# Side-chain chemistry at a nanobody–CBS domain interface

The target is a CBS domain-containing protein from Halobacteriales, and the sequence used may represent one domain of it. The binding site consists mostly of loops that mix acidic side chains with small and hydrophobic ones. All structures and outcomes here are computed: effects on binding are predictions from modelled interfaces, not measurements.

Target sequence: MSEQTVADAMTTPVLTLDEETPIEEAAAAMVDRRIESVLVIDEACRPQGIFTSTDALRVVADAPEEATVAAYMTEDVVTVEADESLTAVAPMMVEEDLGHLPVTGPDGQVTGMLSRTDLTGHLPDVDATPPTPHTD

Starting nanobody: QVQLQESGGGLVQPGGSLRLSCAASGSTSTIRGMGWYRQVPGKERELVATIYGNGDLNFADSARGRFTISRGNAKNTVYLQMNNLKPEDTAVYYCWSLYRGYWLEQTWGQGTQVTVSS

Modelled complex:
């Protein structure tokens, strides 16, 4: 019944940066594409971090002479596997306040990105939260 | 843009061997990984084996020990050597590639049928 997988709902292709990408280049790409976060990958396309608008603000505050995305990115990257059930993933995205999750294939490499918008388009029941708190 | 073309599928008896080939064309310098997935009708595609530019290999448990994956010297061709084939290896085998220009994308070949039957 709830047999849709992350692969069915995920978005491809995925904008990525290499760990050695200069901060200025990363920020320019984000501004040009009007995005607030970008996935950072290693040479084998495994997720290493996420560089965000908040990270870019920290760069401005620190004013480094030169730095790469690896120096400022958020390294606590939560991912999901492409074959996982959407109904299993949706509570985690809500509970952990995650707007986007990198999706990995069976070998740990990035294959897509899952957003909350992707969830609502595929699993409307998942977003059905009572409009008012229940009273006892 | 990367395009993939498979060859080498066919009918083989149990215990036999086949070698699949996949040639990539287009922006082949952007390829980060290549490999093979397979699909039995009514089931999802499943990984068989992958190889990455840094030399990393990955194999499904069902393939480990029986299959090998390698790249050609030009690095835009991947081979799957399948030995000791079993009826449960019957599937459409798809070449797969992960490549990156500005965007990380995967792409698939059109598939080649492998049938293991007496």
């Amino acid at each position: 019944m709830s047999e849709q997988t992350v692969a069915d709902a995920m978005t491809t292709p995925v904008l990525t940066l290499d760990e050695e990408t200069p901060i200025e280049e990363a920020a320019a790409a984000m501004v040009d594409r009007r995005i607030e976060s970008v996935l950072v990958i290693d040479e084998a396309c495994r997720p290493q971090g996420i560089f965000t608008s908040t990270d870019a603000l920290r760069v401005v505050a620190d004013a480094p002479e030169e730095a790469t995305v690896a120096a400022y990115m958020t390294e606590d990257v939560v991912t999901v596997e492409a074959d996982e059930s959407l109904t299993a993933v949706a509570p985690m995205m809500v509970e952990e306040d995650l707007g986007h999750l990198p999706v990995t294939g069976p070998d740990g490499q990035v294959t897509g990105m899952l957003s909350r918008t992707d969830l609502t388009g595929h699993l409307p029941d998942v977003d059905a939260t009572p409009p008012t708190p229940h009273t006892d | 843009q990367v395009q993939l073309q498979e060859s080498g599928g066919g009918l083989v008896q149990p215990g036999g061997s086949l070698r699949l080939s996949c040639a990539a064309s287009g922006s082949t310098s952007t390829i980060r990984g290549m490999g093979w997935y397979r699909q039995v009708p009514g089931k999802e595609r499943e990984l068989v084996a992958t190889i990455y530019g840094n030399g990393d290999l990955n194999f499904a448990d069902s393939a480990r020990g029986r299959f090998t994956i390698s790249r050609g010297n030009a690095k835009n061709t991947v081979y799957l050597q399948m030995n000791n084939l079993k009826p449960e290896d019957t599937a459409v085998y798809y070449c797969w590639s992960l490549y990156r220009g500005y965007w990380l994308e995967q792409t698939w070949g059109q598939g080649t049928q492998v049938t293991v039957s007496s």

Residues are numbered sequentially along each chain, without an antibody numbering scheme. Each step makes substitutions in the nanobody and is compared with the parent sequence, the best design up to that point.

## The interface margin and CDR2

The first step, L57→E/Q106→E, scores above the starting design and becomes the parent sequence. Position 57 in CDR2 has no lasting target contact with either side chain, while position 106 in CDR3 only grazes target T111 before and after. The contacts do not explain the gain, and neither substitution can be credited alone.

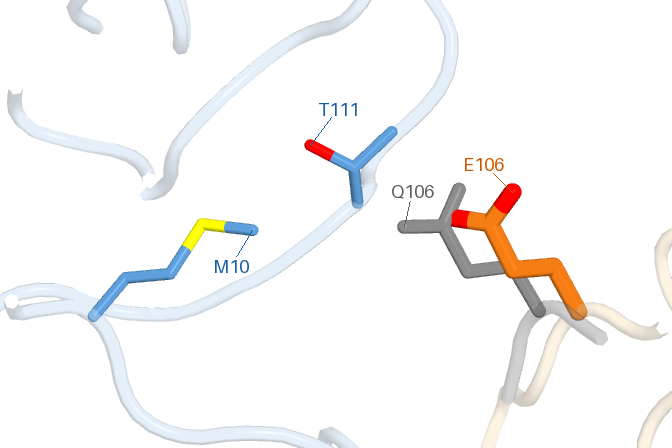
Q106→E beside target M10 and T111, with the old side chain in gray, the new one in orange and target residues in blue. Only one of the repeated predictions is pictured each time, with dashes for its possible hydrogen bonds; the text follows the consensus of the predictions, so the two can differ.

With Y52→L in CDR2, predicted affinity is far lower. The tyrosine lies against target A44 and D107 and hydrogen-bonds to D107, whereas the leucine variant cannot be docked with confidence. Leucine remains hydrophobic but lacks the flat ring and the hydroxyl, either of which may be needed beside this acidic loop.

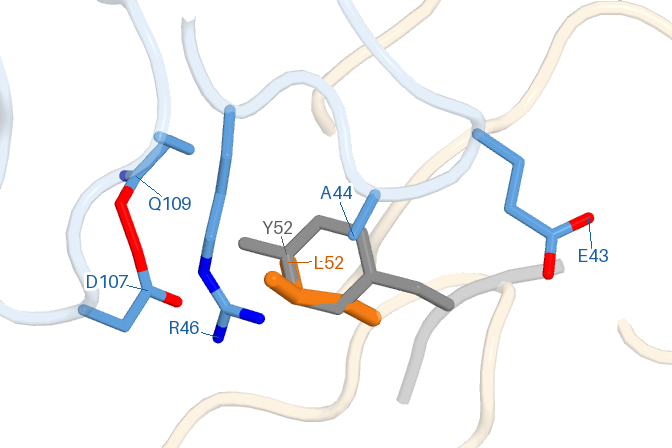
Y52→L among target E43, A44, R46, D107 and Q109.

## CDR3 and CDR1 along the target's N-terminal loop

Y102→L in CDR3 scores level with the parent sequence and is not retained. The tyrosine only brushes target V14, L15, T16 and R33, and the leucine rests against L15. Exchanging these peripheral contacts appears to matter little at this stage.

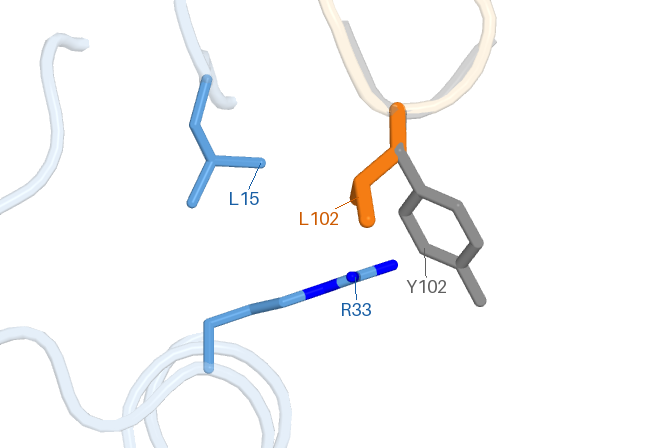
Y102→L near target L15 and R33.

L104→Q is predicted to destabilize the complex severely. This CDR3 leucine forms a backbone-to-backbone hydrogen bond with target V14 and nestles among T16, I41, C45 and V110. The glutamine variant has no reliable binding mode, plausibly because a polar amide is poorly accommodated in this largely nonpolar pocket.

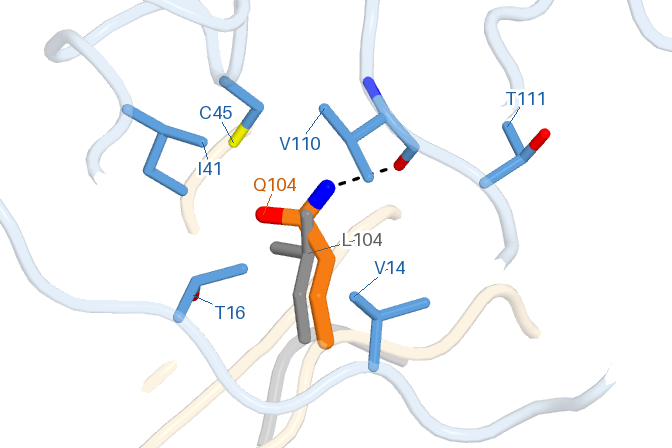
L104→Q with target V14, T16, I41, C45 and V110.

The pair R32→L/E105→D scores far below the parent sequence. In CDR1, R32 forms a salt bridge with target D18 and leans on C45, while E105 in CDR3 lies against target P13. Leucine removes the positive charge and aspartate shortens the reach toward P13. No dependable complex emerges, and the two effects cannot be separated.

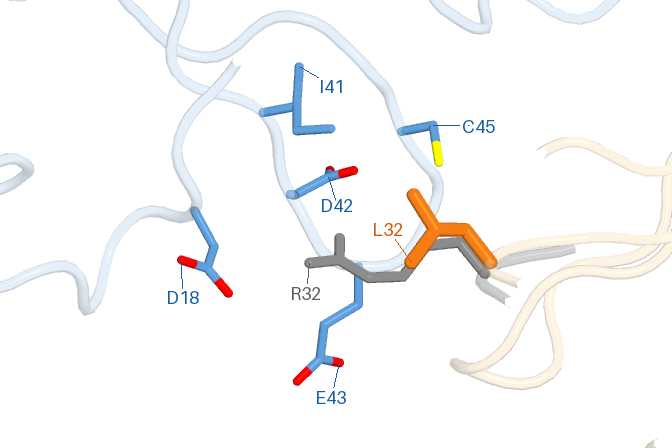
R32→L near target D18, I41, E43 and C45.

Predicted affinity is also much lower for L104→V, whose placement on the target is uncertain. Valine is nonpolar, but it is shorter than leucine and branches next to the backbone. Together with the glutamine result, this suggests that the pocket around target I41 and V110 requires the right shape as well as hydrophobicity.

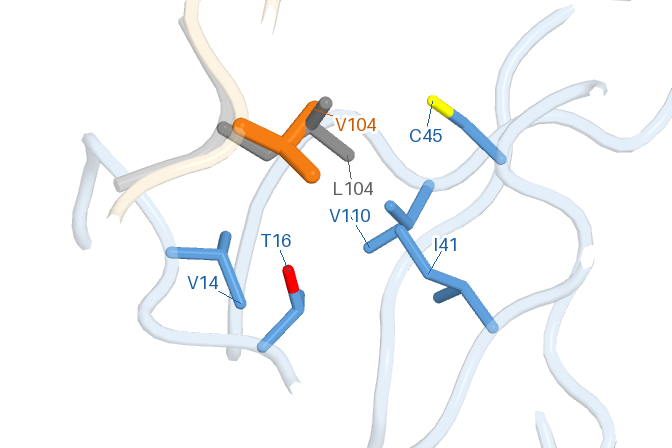
L104→V among target V14, T16, I41, C45 and V110.

R100→H in CDR3 leaves predicted affinity essentially unchanged, and the parent sequence stands. Histidine preserves the arginine's hydrogen bonding and packing with target T16, including the bond to its backbone, but loses the L17 contact and the D18 salt bridge. That ion pair therefore seems dispensable, at least while the T16 bonds remain.

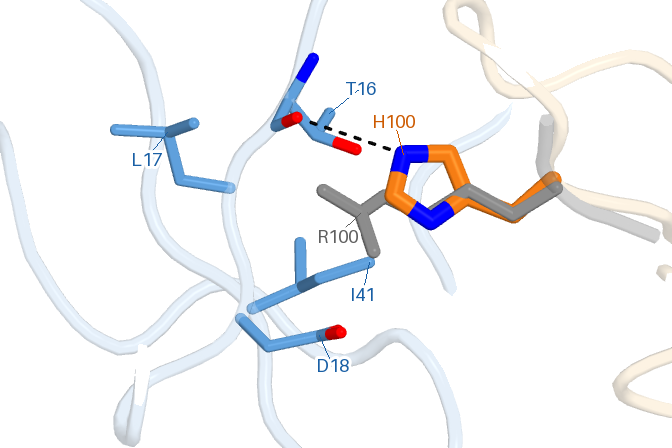
R100→H beside target T16, L17 and D18.

## The CDR3 stem and neighbouring loops

L98→I scores above the parent sequence and is carried forward. Both isomers sit against target C45 and Q109, but nanobody E106 now gains a hydrogen bond to target T111. Isoleucine favors an extended backbone, so it may adjust the CDR3 stem in a way that brings E106 into position.

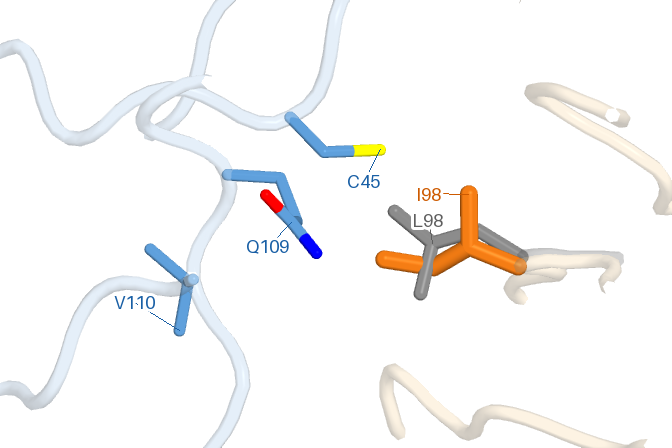
L98→I against target C45, Q109 and V110.

Y102→R/L104→R is predicted to destabilize the complex greatly. In the parent sequence, Y102 rests on target L15 and R33 and L104 fills its pocket, but the double variant finds no credible orientation. Burying a charge at 104 is a likely cause, given the earlier results there, although R102 may contribute.

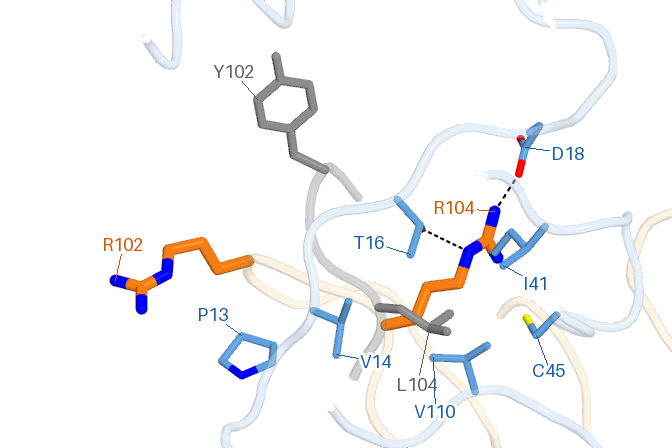
Y102→R/L104→R with target P13, V14, T16, I41, C45 and V110.

For G53→R in CDR2, the prediction is about the same as for the parent sequence, which is kept. Neither residue engages the target steadily, so the added charge apparently finds no partner. The contact between nanobody Y102 and target L15 disappears without evident cost.

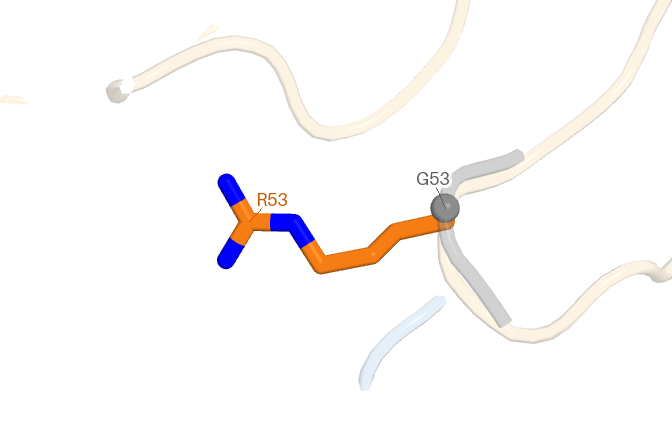
G53→R, with no target residue close enough to be drawn.

I98→P lowers predicted affinity sharply. Isoleucine lies against target C45 and Q109, while the proline variant yields no trustworthy complex. Proline restricts the backbone and lacks an amide hydrogen, so it may distort a stem that accommodates both leucine and isoleucine.

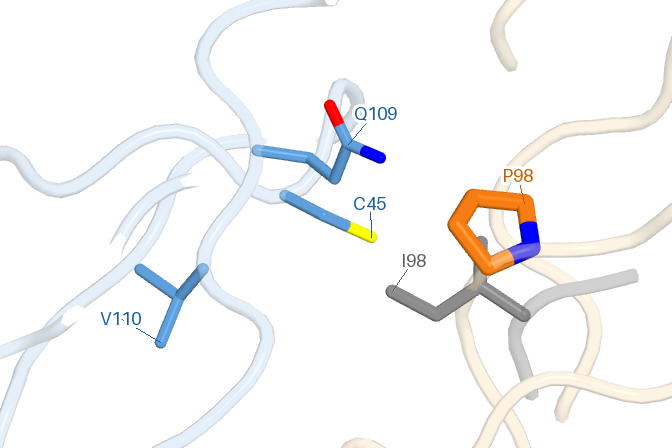
I98→P near target C45, Q109 and V110.

## CDR1 and CDR2 facing the acidic loops

R32→N scores far below the parent sequence, with no well-defined binding mode. Asparagine is polar but short and neutral, and is unlikely to replace either the salt bridge to target D18 or the packing on C45. As a lone substitution, it shows that position 32 is sensitive in its own right.

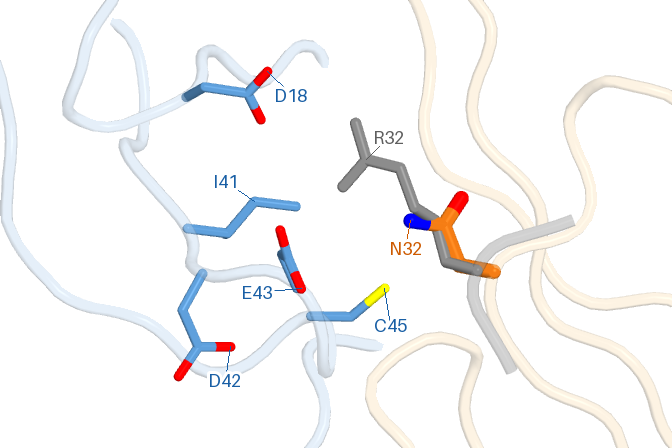
R32→N near target D18, D42, E43 and C45.

A large predicted destabilization follows R32→Y/R100→N. Both arginines pair with target D18 in the parent sequence, and R100 also hydrogen-bonds to T16. The variant loses both charges and cannot be placed reliably. The change at 32 might suffice to explain this, but neither substitution is isolated.

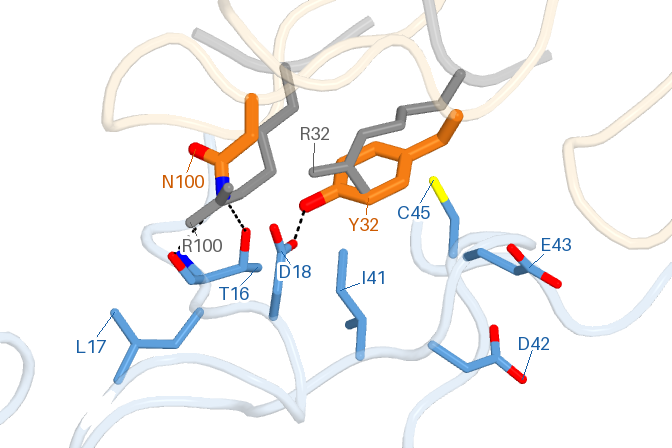
R32→Y/R100→N with target T16, L17, D18 and C45.

With Y52→T, predicted affinity falls far below that of the parent sequence, and the bound arrangement is unresolved. Threonine retains a hydroxyl but holds it close to the backbone. Since leucine also fares poorly, the site probably favors tyrosine's combination of a ring against target A44 and a hydrogen bond reaching D107.

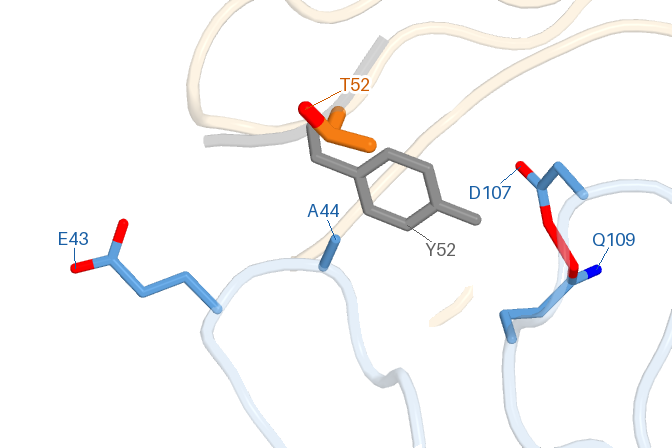
Y52→T near target E43, A44, D107 and Q109.

R32→S likewise scores much lower than the parent sequence. Serine makes only glancing contact with target E43 and C45, and the D18 salt bridge is gone. Framework Y37 also loses its packing on target P106, suggesting that the long, charged arginine helps seat the whole nanobody.

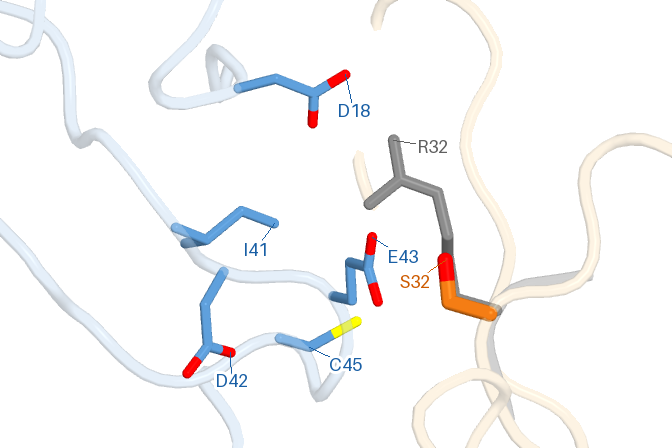
R32→S beside target D18, E43 and C45.

## The CDR3 tip and the CDR2 turn

G101→D is predicted to stabilize the complex substantially and enters the parent sequence. Neither glycine nor aspartate holds a steady target contact. However, nanobody Y102 gives up target L15 and settles against E25 in a helix, while E106 gains packing on target T111. The benefit appears indirect: replacing a flexible glycine may favor a loop conformation that presents other side chains better.

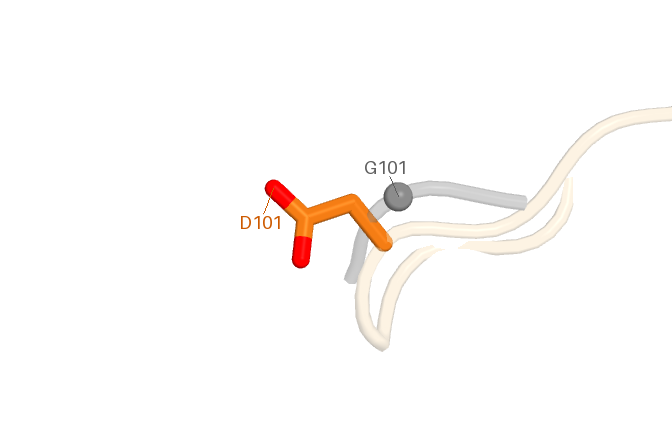
G101→D, with no target residue near enough to be shown.

N54→Y/D56→I in CDR2 scores below the parent sequence and is discarded. Position 54 lies against target E43 with either side chain, but I56 merely skims A44 where D56 forms a salt bridge with target R46. Nanobody Y102 also loses its E25 contact. The missing ion pair is a plausible cause, although the substitutions are only tested together.

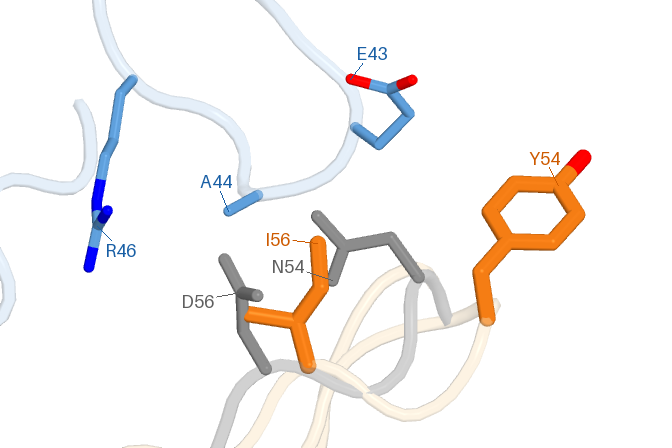
N54→Y/D56→I near target E43, A44 and R46.

## The assembled interface

The best design carries L57→E/L98→I/G101→D/Q106→E. It scores far above the starting nanobody, and its interface is modelled with confidence. In this model, Y102 hydrogen-bonds to target T16 and E25 and packs against L17, E25 and A29, while E106 hydrogen-bonds to target Q109 and T111.

Final nanobody: QVQLQESGGGLVQPGGSLRLSCAASGSTSTIRGMGWYRQVPGKERELVATIYGNGDENFADSARGRFTISRGNAKNTVYLQMNNLKPEDTAVYYCWSIYRDYWLEETWGQGTQVTVSS

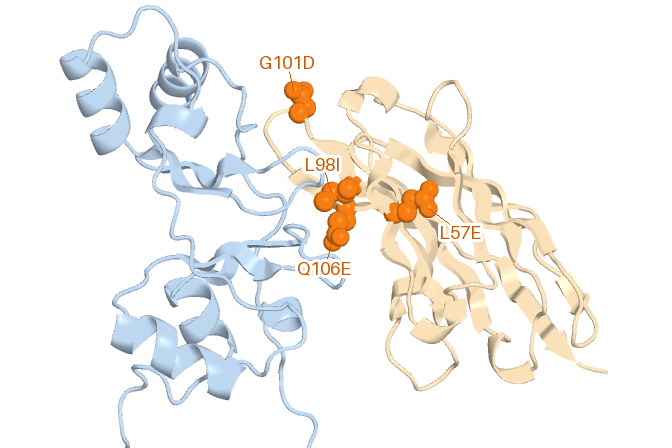
The final complex, with the target in pale blue, the nanobody in pale orange and side chains that differ from the start as orange spheres.

The predictions favor three nanobody anchors: a long, positive arginine at 32 facing target D18, a tyrosine at 52 spanning target A44 and D107, and a leucine at 104 in the pocket of target T16, I41, C45 and V110. Around them, they favor isoleucine at 98, aspartate over glycine at 101, and a residue at 100 able to hydrogen-bond to target T16. Support for aspartate at 56 and glutamates at 57 and 106 is weaker because it comes from paired substitutions.

Position 53 tolerates arginine, and 102 tolerates leucine, though the latter is tested only before Y102 acquires its final contacts. The predictions argue against neutral residues at 32, small or aliphatic ones at 52, polar or shorter ones at 104, and proline at 98.